User: The target is a peptidase C39-like domain-containing protein from Clostridia: MILALAAVARNISIAAADKNDWGDDMNKIIEIPFPIPFYTQRVTEASWEKDGFSDFEEGLNWEMRGCGIASLRMILDAFLQQEGKPACEGQGEMIHKGLLQEAYKPGVGWIHQGLAKMAAEYGLLGIAHREKNAQDIAMEILEGRPCIISISPRFAGGKLDENGNPYGKGGHLVVAYGCEVDGEGKPLAFLVHHPSCFLEYNWPAHWASLAEVEASFSGNYIVFEKAEK

The starting nanobody is: EVQLVESGGGLVQPGGSLRLSCAASGFTSSNYYDSWVRQAPGKGLEWIGRISSEGDTRYNPSLQSLVTISRDNSKNTLYLQMNSLRAEDTATYYCARIEFGDPPMEYWGQGTTVTVSS

Predicted starting complex, target first:
């Protein structure tokens, strides 16, 4: 089974038909050919009830751990919108679903394959991958598949904190849905939705350079496609 | 070896104040946040609040007027200041750290007991 949105992605069939390697030296921007909504992790007094939390305290407790659910909801709603279907459930209700499915394990946190499996209720097949690189992310996008990628928050990998220790890789889940590539298809930058529980770090439609991605990306991502019927 | 150790619990009179400490050691990650959680006898866990590695705080609204969470980076120590204590604040108080990563890691201290009684 091919895990692709190739029939939806504007560039896969065009790229295959456009086999003019002599004249194709220019950089290109490749994007998933449908809108992906942006959702924050931040919980407010105005939002917790609509999001399906039991009370505001629960929402405040979970918002720091909400990046995977926010990113999953962005992906689910992108596909649901393409089908003219209602949006998925709010952050609190989706967290509760993940707990019931054991996608979150105390002492461990969110399991990437667990988050991926939650998509089945919405007609999607989700697959978690490990030991990937930035070229692999670019190939997923080229083939029409948006990704949830694991990066150091704010793409801060390799930068030093206040104590002189470098930020590591991974741990924050964001949606990658576009890239700029050179004439040979090498990625130069990635278009992401970076959710956060901190207002100033909610970055819709943010461009991260290849260097930032390489310094921050853990090698782990989750990809989604429509389930076959 | 990573470790979180709470201290500062004990017996306190109603209306009193108490500061709990949580000493962190062995951690090398810069991507984390810390929480205080309590458990009254016979009750479930109650979230008190959290503080990010950069000092941003959020509190349980029902406790916000009673508590303040802070950190002293020079001592690698998290604090919970509690004021105007009541008998219902009798509980075991835990600190916890969540480190972002693949996989993320969740660490808990052993807890320190606070008894509010005359």
């Amino acid at each position: 089974m091919i895990l692709a949105l190739a029939a939806v992605a504007r560039n896969i069939s065009i790229a295959a038909a456009d086999k003019n390697d002599w004249g194709d030296d220019m950089n290109k921007i490749i994007e998933i050919p449908f809108p992906i909504p942006f959702y924050t992790q931040r919980v407010t007094e105005a939002s917790w009830e609509k999001d399906g939390f039991s009370d505001f305290e629960e929402g405040l407790n979970w918002e720091m751990r909400g990046c995977g659910i926010a990113s999953l909801r962005m992906i689910l709603d992108a596909f649901l919108q393409q089908e003219g279907k209602p949006a998925c459930e709010g952050q609190g209700e989706m967290i509760h679903k993940g707990l019931l499915q054991e996608a979150y394990k105390p002492g461990v946190g969110w399991i990437h394959q667990g988050l991926a499996k939650m998509a089945a209720e919405y007609g999607l097949l989700g697959i978690a991958h490990r030991e990937k690189n930035a070229q692999d992310i670019a190939m997923e996008i080229l083939e029409g598949r948006p990704c949830i990628i694991s990066i150091s928050p704010r793409f801060a990998g390799g930068k030093l904190d206040e104590n002189g220790n470098p930020y590591g890789k991974g741990g924050h889940l964001v949606v990658a849905y576009g890239c700029e590539v050179d004439g040979e298809g090498k990625p130069l930058a990635f278009l992401v939705h970076h959710p956060s529980c901190f207002l100033e770090y909610n970055w819709p439609a943010h461009w991260a350079s290849l260097a930032e991605v390489e310094a921050s990306f853990s090698g782990n991502y989750i990809v989604f496609e429509k389930a076959e019927k | 070896e990573v470790q979180l150790v709470e201290s500062g619990g004990g017996l306190v009179q109603p209306g009193g104040s108490l500061r709990l400490s949580c000493a962190a050691s062995g951690f090398t990650s810069s991507n984390y946040y810390d929480s205080w959680v309590r458990q009254a006898p016979g009750k479930g866990l109650e979230w008190i609040g959290r503080i990010s590695s950069e000092g941003d705080t959020r509190y349980n609204p029902s406790l916000q007027s009673l508590v303040t969470i802070s950190r002293d980076n020079s001592k690698n120590t998290l604090y919970l200041q509690m004021n105007s204590l009541r008998a219902e604040d009798t509980a075991t108080y835990y600190c916890a750290r969540i480190e972002f990563g693949d996989p993320p890691m969740e660490y808990w201290g052993q807890g320190t007991t606070v008894t509010v009684s005359s």

How does it sit?

Model: With each chain numbered sequentially, the nanobody's CDR2 arginines, Arg50 and Arg58, pair with target Glu63, while its Tyr33 and Phe100 rest against target Met64. Asp102 in CDR3 hydrogen-bonds to a polar patch, CDR1 lies along target Tyr167, and the framework covers the target helix bearing Glu57 and Leu60. All structures and effects here are computed, not measured.

User: What about phenylalanine in place of the nanobody's Arg50, tryptophan in place of Arg58 and tyrosine in place of Gly101?

Model: Both arginines form salt bridges with target Glu63, and Gly101 grazes target Gly170 and Gly171. The mutant scores far below the start, with no reliable placement. Lost charge pairing or added bulk could be responsible.

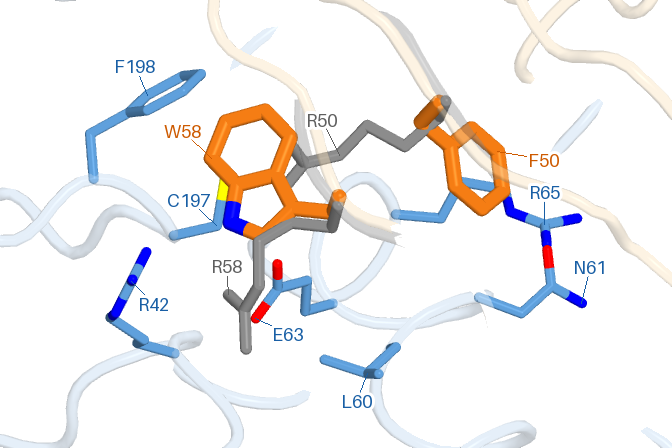
Phe50 and Trp58 overlaid on the earlier pose near target Glu63, with old side chains gray, new ones orange and target residues blue. The close-ups each come from a single predicted structure, whose polar contacts are dashed; the text goes by what most predictions agree on, which may be fewer bonds.

User: Threonine in place of Phe100?

Model: This CDR3 ring contacts target Met64 and Gly171. The mutation is predicted to diminish binding sharply, and no convincing pose emerges. Threonine is probably too small to cover that surface.

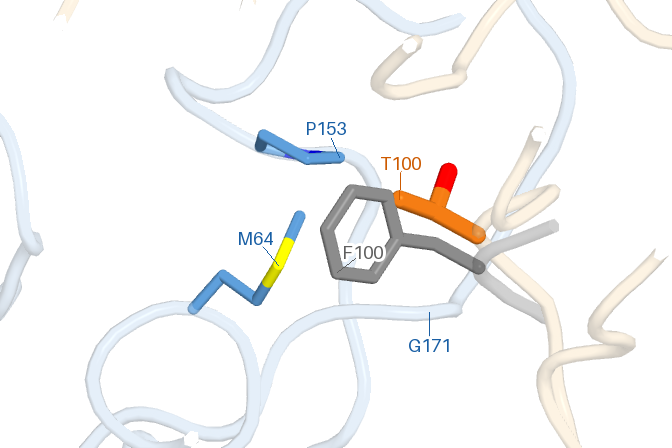
Threonine at 100, with target Met64, Pro153 and Gly171.

User: Serine in place of Glu54?

Model: Glu54, in CDR2, forms a salt bridge with target Arg154. The change is predicted to be harmless but no improvement, so it is not kept. Serine makes no steady contact, while nanobody Pro103 settles against target Val108. The bridge seems dispensable.

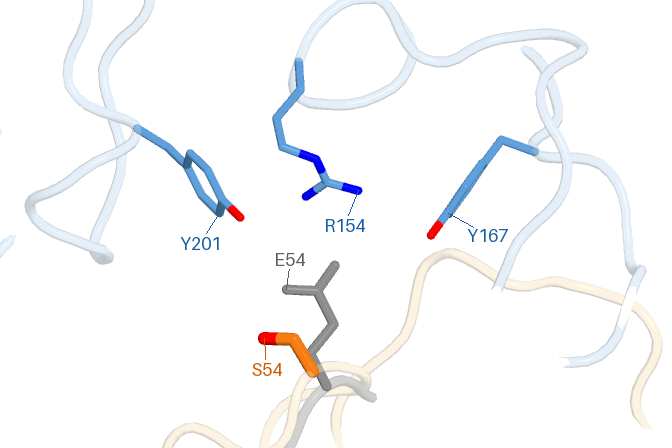
Serine at 54, with target Arg154 and Tyr201.

User: Arginine in place of Tyr33?

Model: This CDR1 tyrosine leans on target Met64. The mutant is expected to be a much weaker binder, and its placement is uncertain. A positive charge may sit poorly near target Arg65.

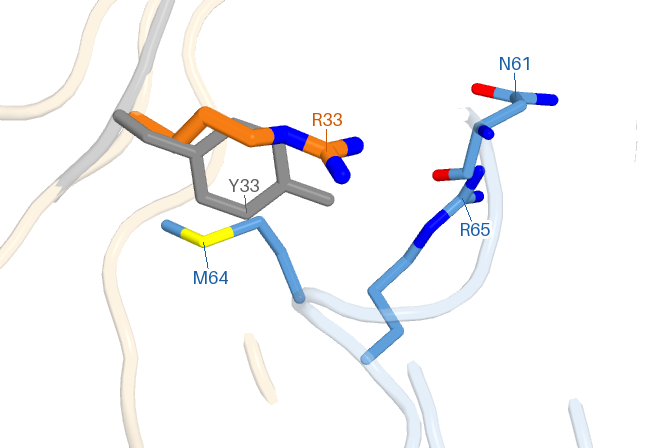
Arg33 overlaid on the earlier pose, near target Met64 and Arg65.

User: Histidine in place of Arg58, threonine in place of Asp102 and phenylalanine in place of Pro103?

Model: Besides its salt bridge, Arg58 hydrogen-bonds to the target's Val43 backbone. Asp102 bonds to target Ser150, Ser218 and Asn220, and Pro103 brushes target Val108. The combination is heavily disfavored by the calculation and lacks a dependable pose, perhaps because two polar anchors change together.

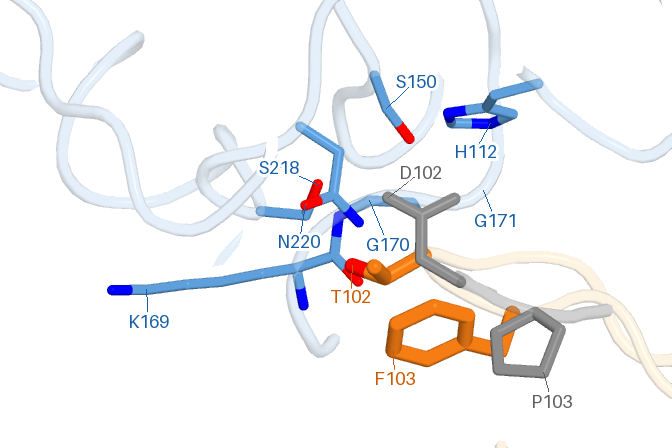
Thr102 and Phe103 overlaid on the earlier pose, near target Ser150, Ser218 and Asn220.

User: Glycine in place of Glu54, with the same His58 and Thr102?

Model: The original residues reach target Arg154, Glu63 and the Ser218 patch, respectively. This scores far below the start and cannot be placed reliably. The two shared mutations are the likeliest cause, though neither is isolated.

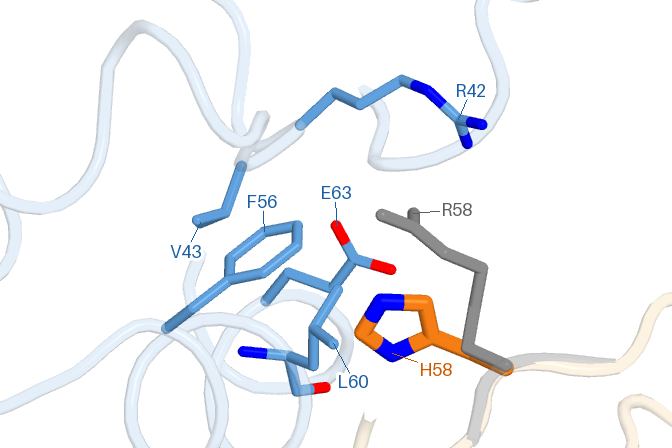
His58 overlaid on the earlier pose, near target Val43 and Glu63.

User: Glycine in place of Glu54, tyrosine in place of Pro103 and isoleucine in place of Pro104?

Model: Glu54 pairs with target Arg154, Pro103 skims target Val108, and Pro104 rests on target Val108 and Gly109. The set is predicted to be very harmful, leaving the pose unresolved. Replacing both prolines with bulkier residues may reshape CDR3.

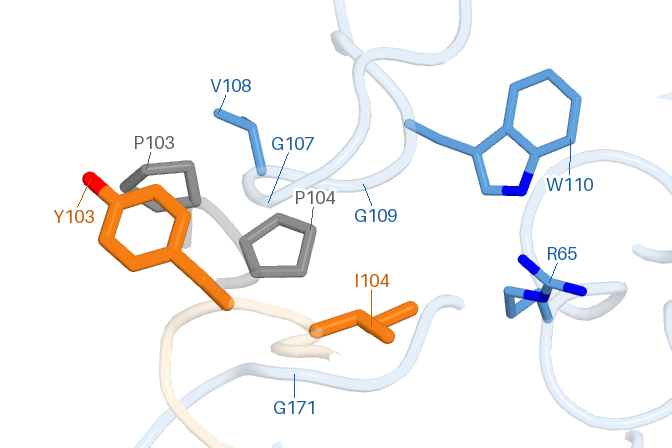
Tyr103 and Ile104, with target Val108, Gly109 and Trp110.

User: Leucine in place of Arg58, alone?

Model: Arg58 links target Glu63 and Val43, despite the like charge of target Arg42 nearby. Predicted binding diminishes greatly, with no settled pose. Leucine offers neither charge nor side-chain hydrogen bonds, suggesting that those links matter.

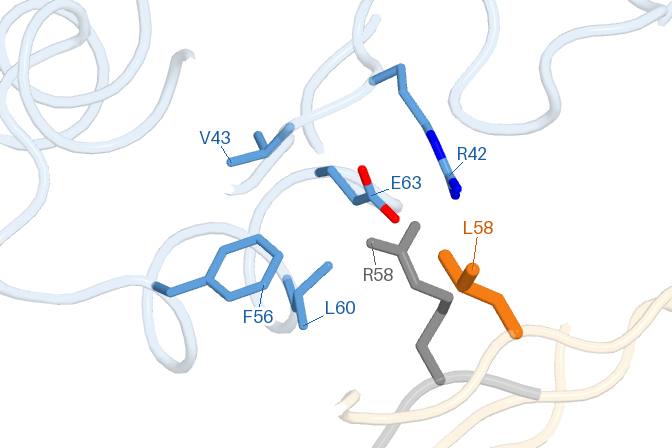
Leucine at 58, with target Arg42, Val43 and Glu63.

User: Leucine in place of Asp102?

Model: The aspartate bonds to target Ser150, Ser218 and Asn220. Leucine scores far below it and yields no trustworthy pose. These hydroxyl and amide groups probably need a hydrogen-bond acceptor.

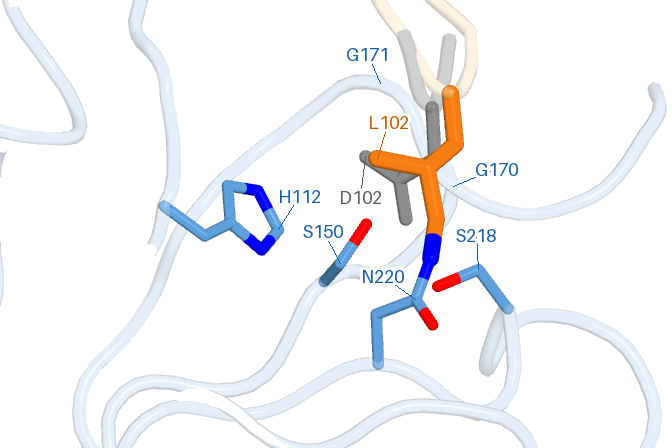
Leucine at 102, with target Ser150, Ser218 and Asn220.

User: Glycine in place of both Ser30 and Pro104, with tyrosine in place of Phe100?

Model: Ser30, in CDR1, hydrogen-bonds to target Asp161, Phe100 meets target Met64 and Gly171, and Pro104 lies on target Val108 and Gly109. This mutant is expected to be a stronger binder and becomes the running best. Gly30 makes only glancing contact, and Tyr100 keeps only target Gly171, but Gly104 gains a backbone-to-backbone hydrogen bond with target Val108. Glycine has the backbone NH that proline lacks, a plausible but unisolated source of the gain.

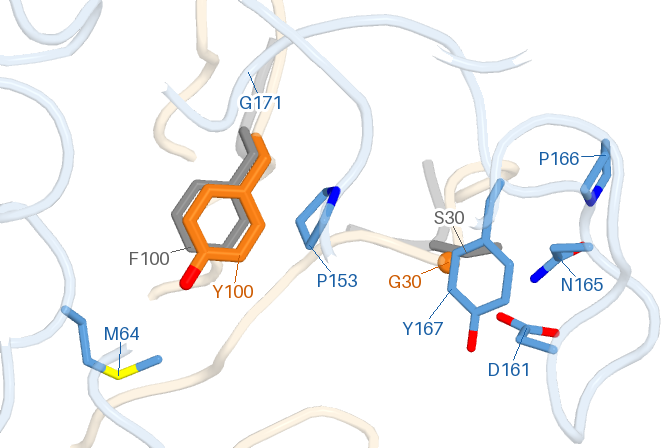
Gly30 and Tyr100, with target Met64, Asp161 and Tyr167.

User: From there, serine in place of Asp56, asparagine in place of Arg58 and threonine in place of Gly101?

Model: Asp56 touches target Phe198, Arg58 holds target Glu63, and Gly101 skims target Gly170 and Gly171. The mutant scores far below the running best, without a credible pose. Losing the arginine may suffice to explain this.

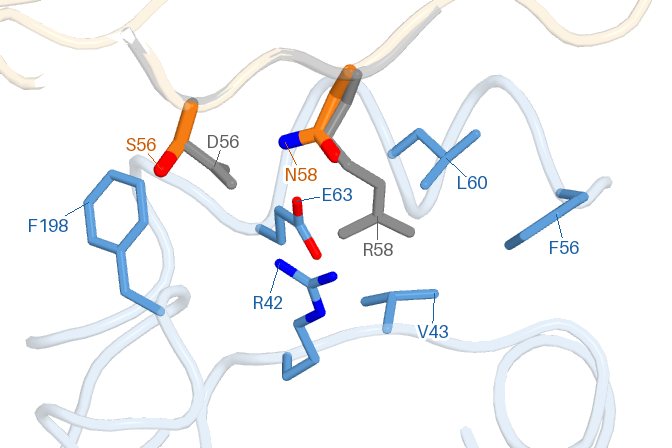
Ser56 and Asn58 overlaid on the earlier pose, near target Glu63 and Phe198.

User: Methionine in place of Gly30?

Model: Gly30 only brushes the target loop around Asp161. Methionine is disfavored by the calculation. It packs against target Asp161, Asn165 and Tyr167, and hydrogen bonds appear elsewhere, but the framework loses some packing on target Glu57 and Asn61. That trade may be unfavorable.

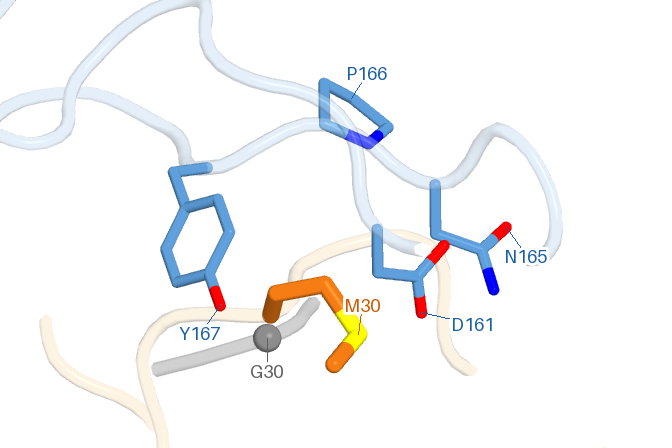
Methionine at 30, with target Asp161, Asn165 and Tyr167.

User: Glycine in place of Glu54, serine in place of Arg58 and proline in place of Tyr100?

Model: Glu54 now reaches target Tyr201 as well as Arg154, Arg58 pairs with target Glu63, and Tyr100 covers target Gly171. A much weaker binder is expected, with no clear placement. Removing a charged anchor and a ring together probably costs too much.

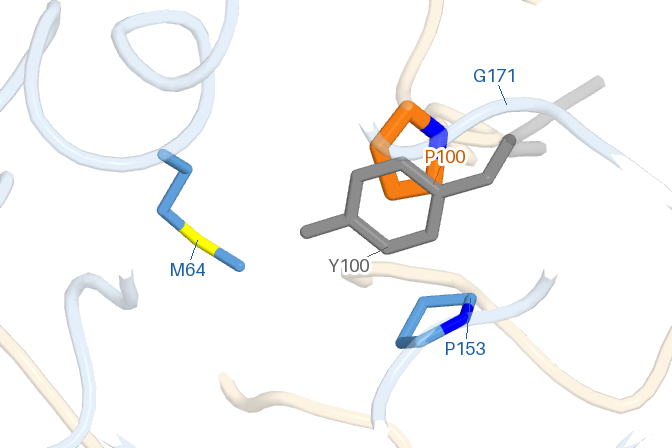
Pro100 overlaid on the earlier pose, near target Met64 and Gly171.

User: Isoleucine in place of Gly101?

Model: Gly101 lightly touches target Gly170 and Gly171. Isoleucine is predicted to be very harmful. It touches them just as lightly, and nanobody Glu106 even gains a salt bridge to target Arg65, so the contacts do not explain the result. CDR3 may need glycine's backbone freedom here.

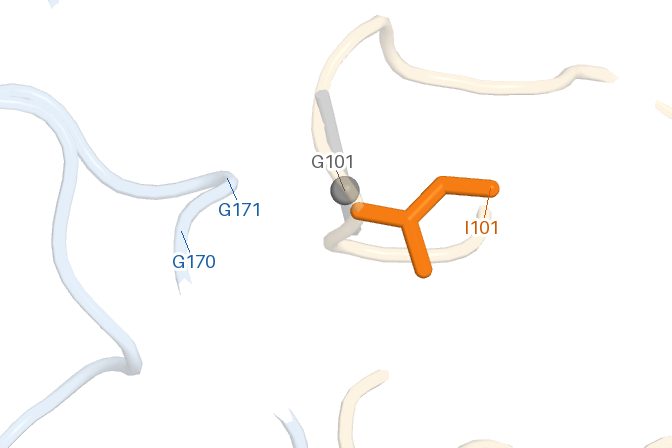
Isoleucine at 101, with target Gly170 and Gly171.

User: Phenylalanine in place of Tyr100?

Model: The tyrosine rests on target Gly171. This reversal is predicted to boost binding and is carried forward. The ring regains target Met64, nanobody Tyr33 hydrogen-bonds to target Arg65, and nanobody Arg58 and Asp102 add packing. The hydroxyl probably hinders the ring's fit against the nonpolar methionine.

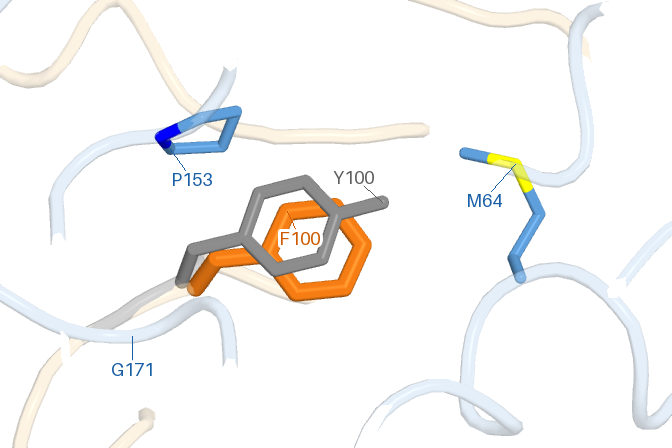
Phenylalanine at 100, with target Met64, Pro153 and Gly171.

User: Tyrosine in place of Arg50, isoleucine in place of Ser52 and phenylalanine in place of Pro103?

Model: Arg50 engages target Glu63 and Met64, Ser52 meets target Phe198, and Pro103 grazes target Val108. The calculation strongly disfavors this mutant. The pose shifts, Tyr50 trades the salt bridge for a hydrogen bond, and nanobody Glu46 and Asp56 approach target Glu57 and Glu200, respectively. Poorer charge matching may outweigh the tyrosine's extra packing.

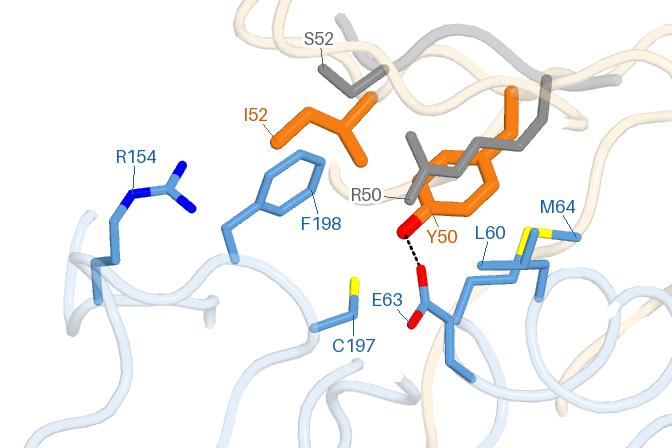
Tyr50 and Ile52, with target Glu63, Met64 and Phe198.

User: Serine in place of Gly30, lysine in place of Glu54 and proline in place of Gly104?

Model: Gly30 skims target Asp161, Glu54 engages target Arg154 and Tyr201, and Gly104 bonds to target Val108. The result scores far below the running best. Serine and proline recover their starting contacts, but the backbone bond and salt bridge vanish. Undoing the glycines could account for the drop, so lysine's share is unclear.

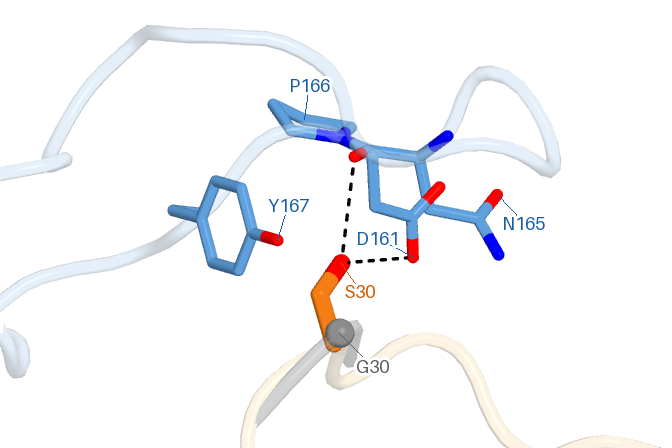
Serine at 30, with target Asp161 and Tyr167.

User: Which design comes out best, and what does this target want?

Model: The best design is: EVQLVESGGGLVQPGGSLRLSCAASGFTSGNYYDSWVRQAPGKGLEWIGRISSEGDTRYNPSLQSLVTISRDNSKNTLYLQMNSLRAEDTATYYCARIEFGDPGMEYWGQGTTVTVSS

It has glycine in place of Ser30 and Pro104, and scores far above the start with a confidently predicted interface. Neither glycine's contribution is isolated.

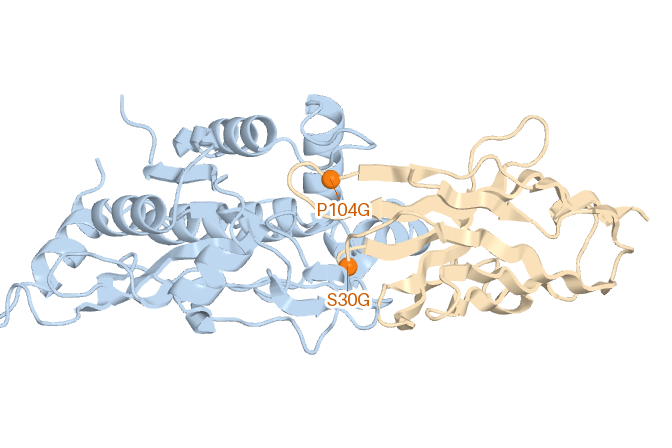
The final complex, target pale blue and nanobody pale orange, with changed positions 30 and 104 as orange spheres.

The predictions favor arginines at nanobody positions 50 and 58 facing target Glu63, with more direct evidence for 58. They favor tyrosine at 33 and phenylalanine at 100 against target Met64, and aspartate at 102 for target Ser150, Ser218 and Asn220. Glycine suits 30, 101 and 104, with the backbone at 104 bonding to target Val108, while 54 tolerates serine. They disfavor nonpolar replacements at 58 or 102, arginine at 33, losing the ring at 100, and bulk at 30 or 101, even when it adds contacts.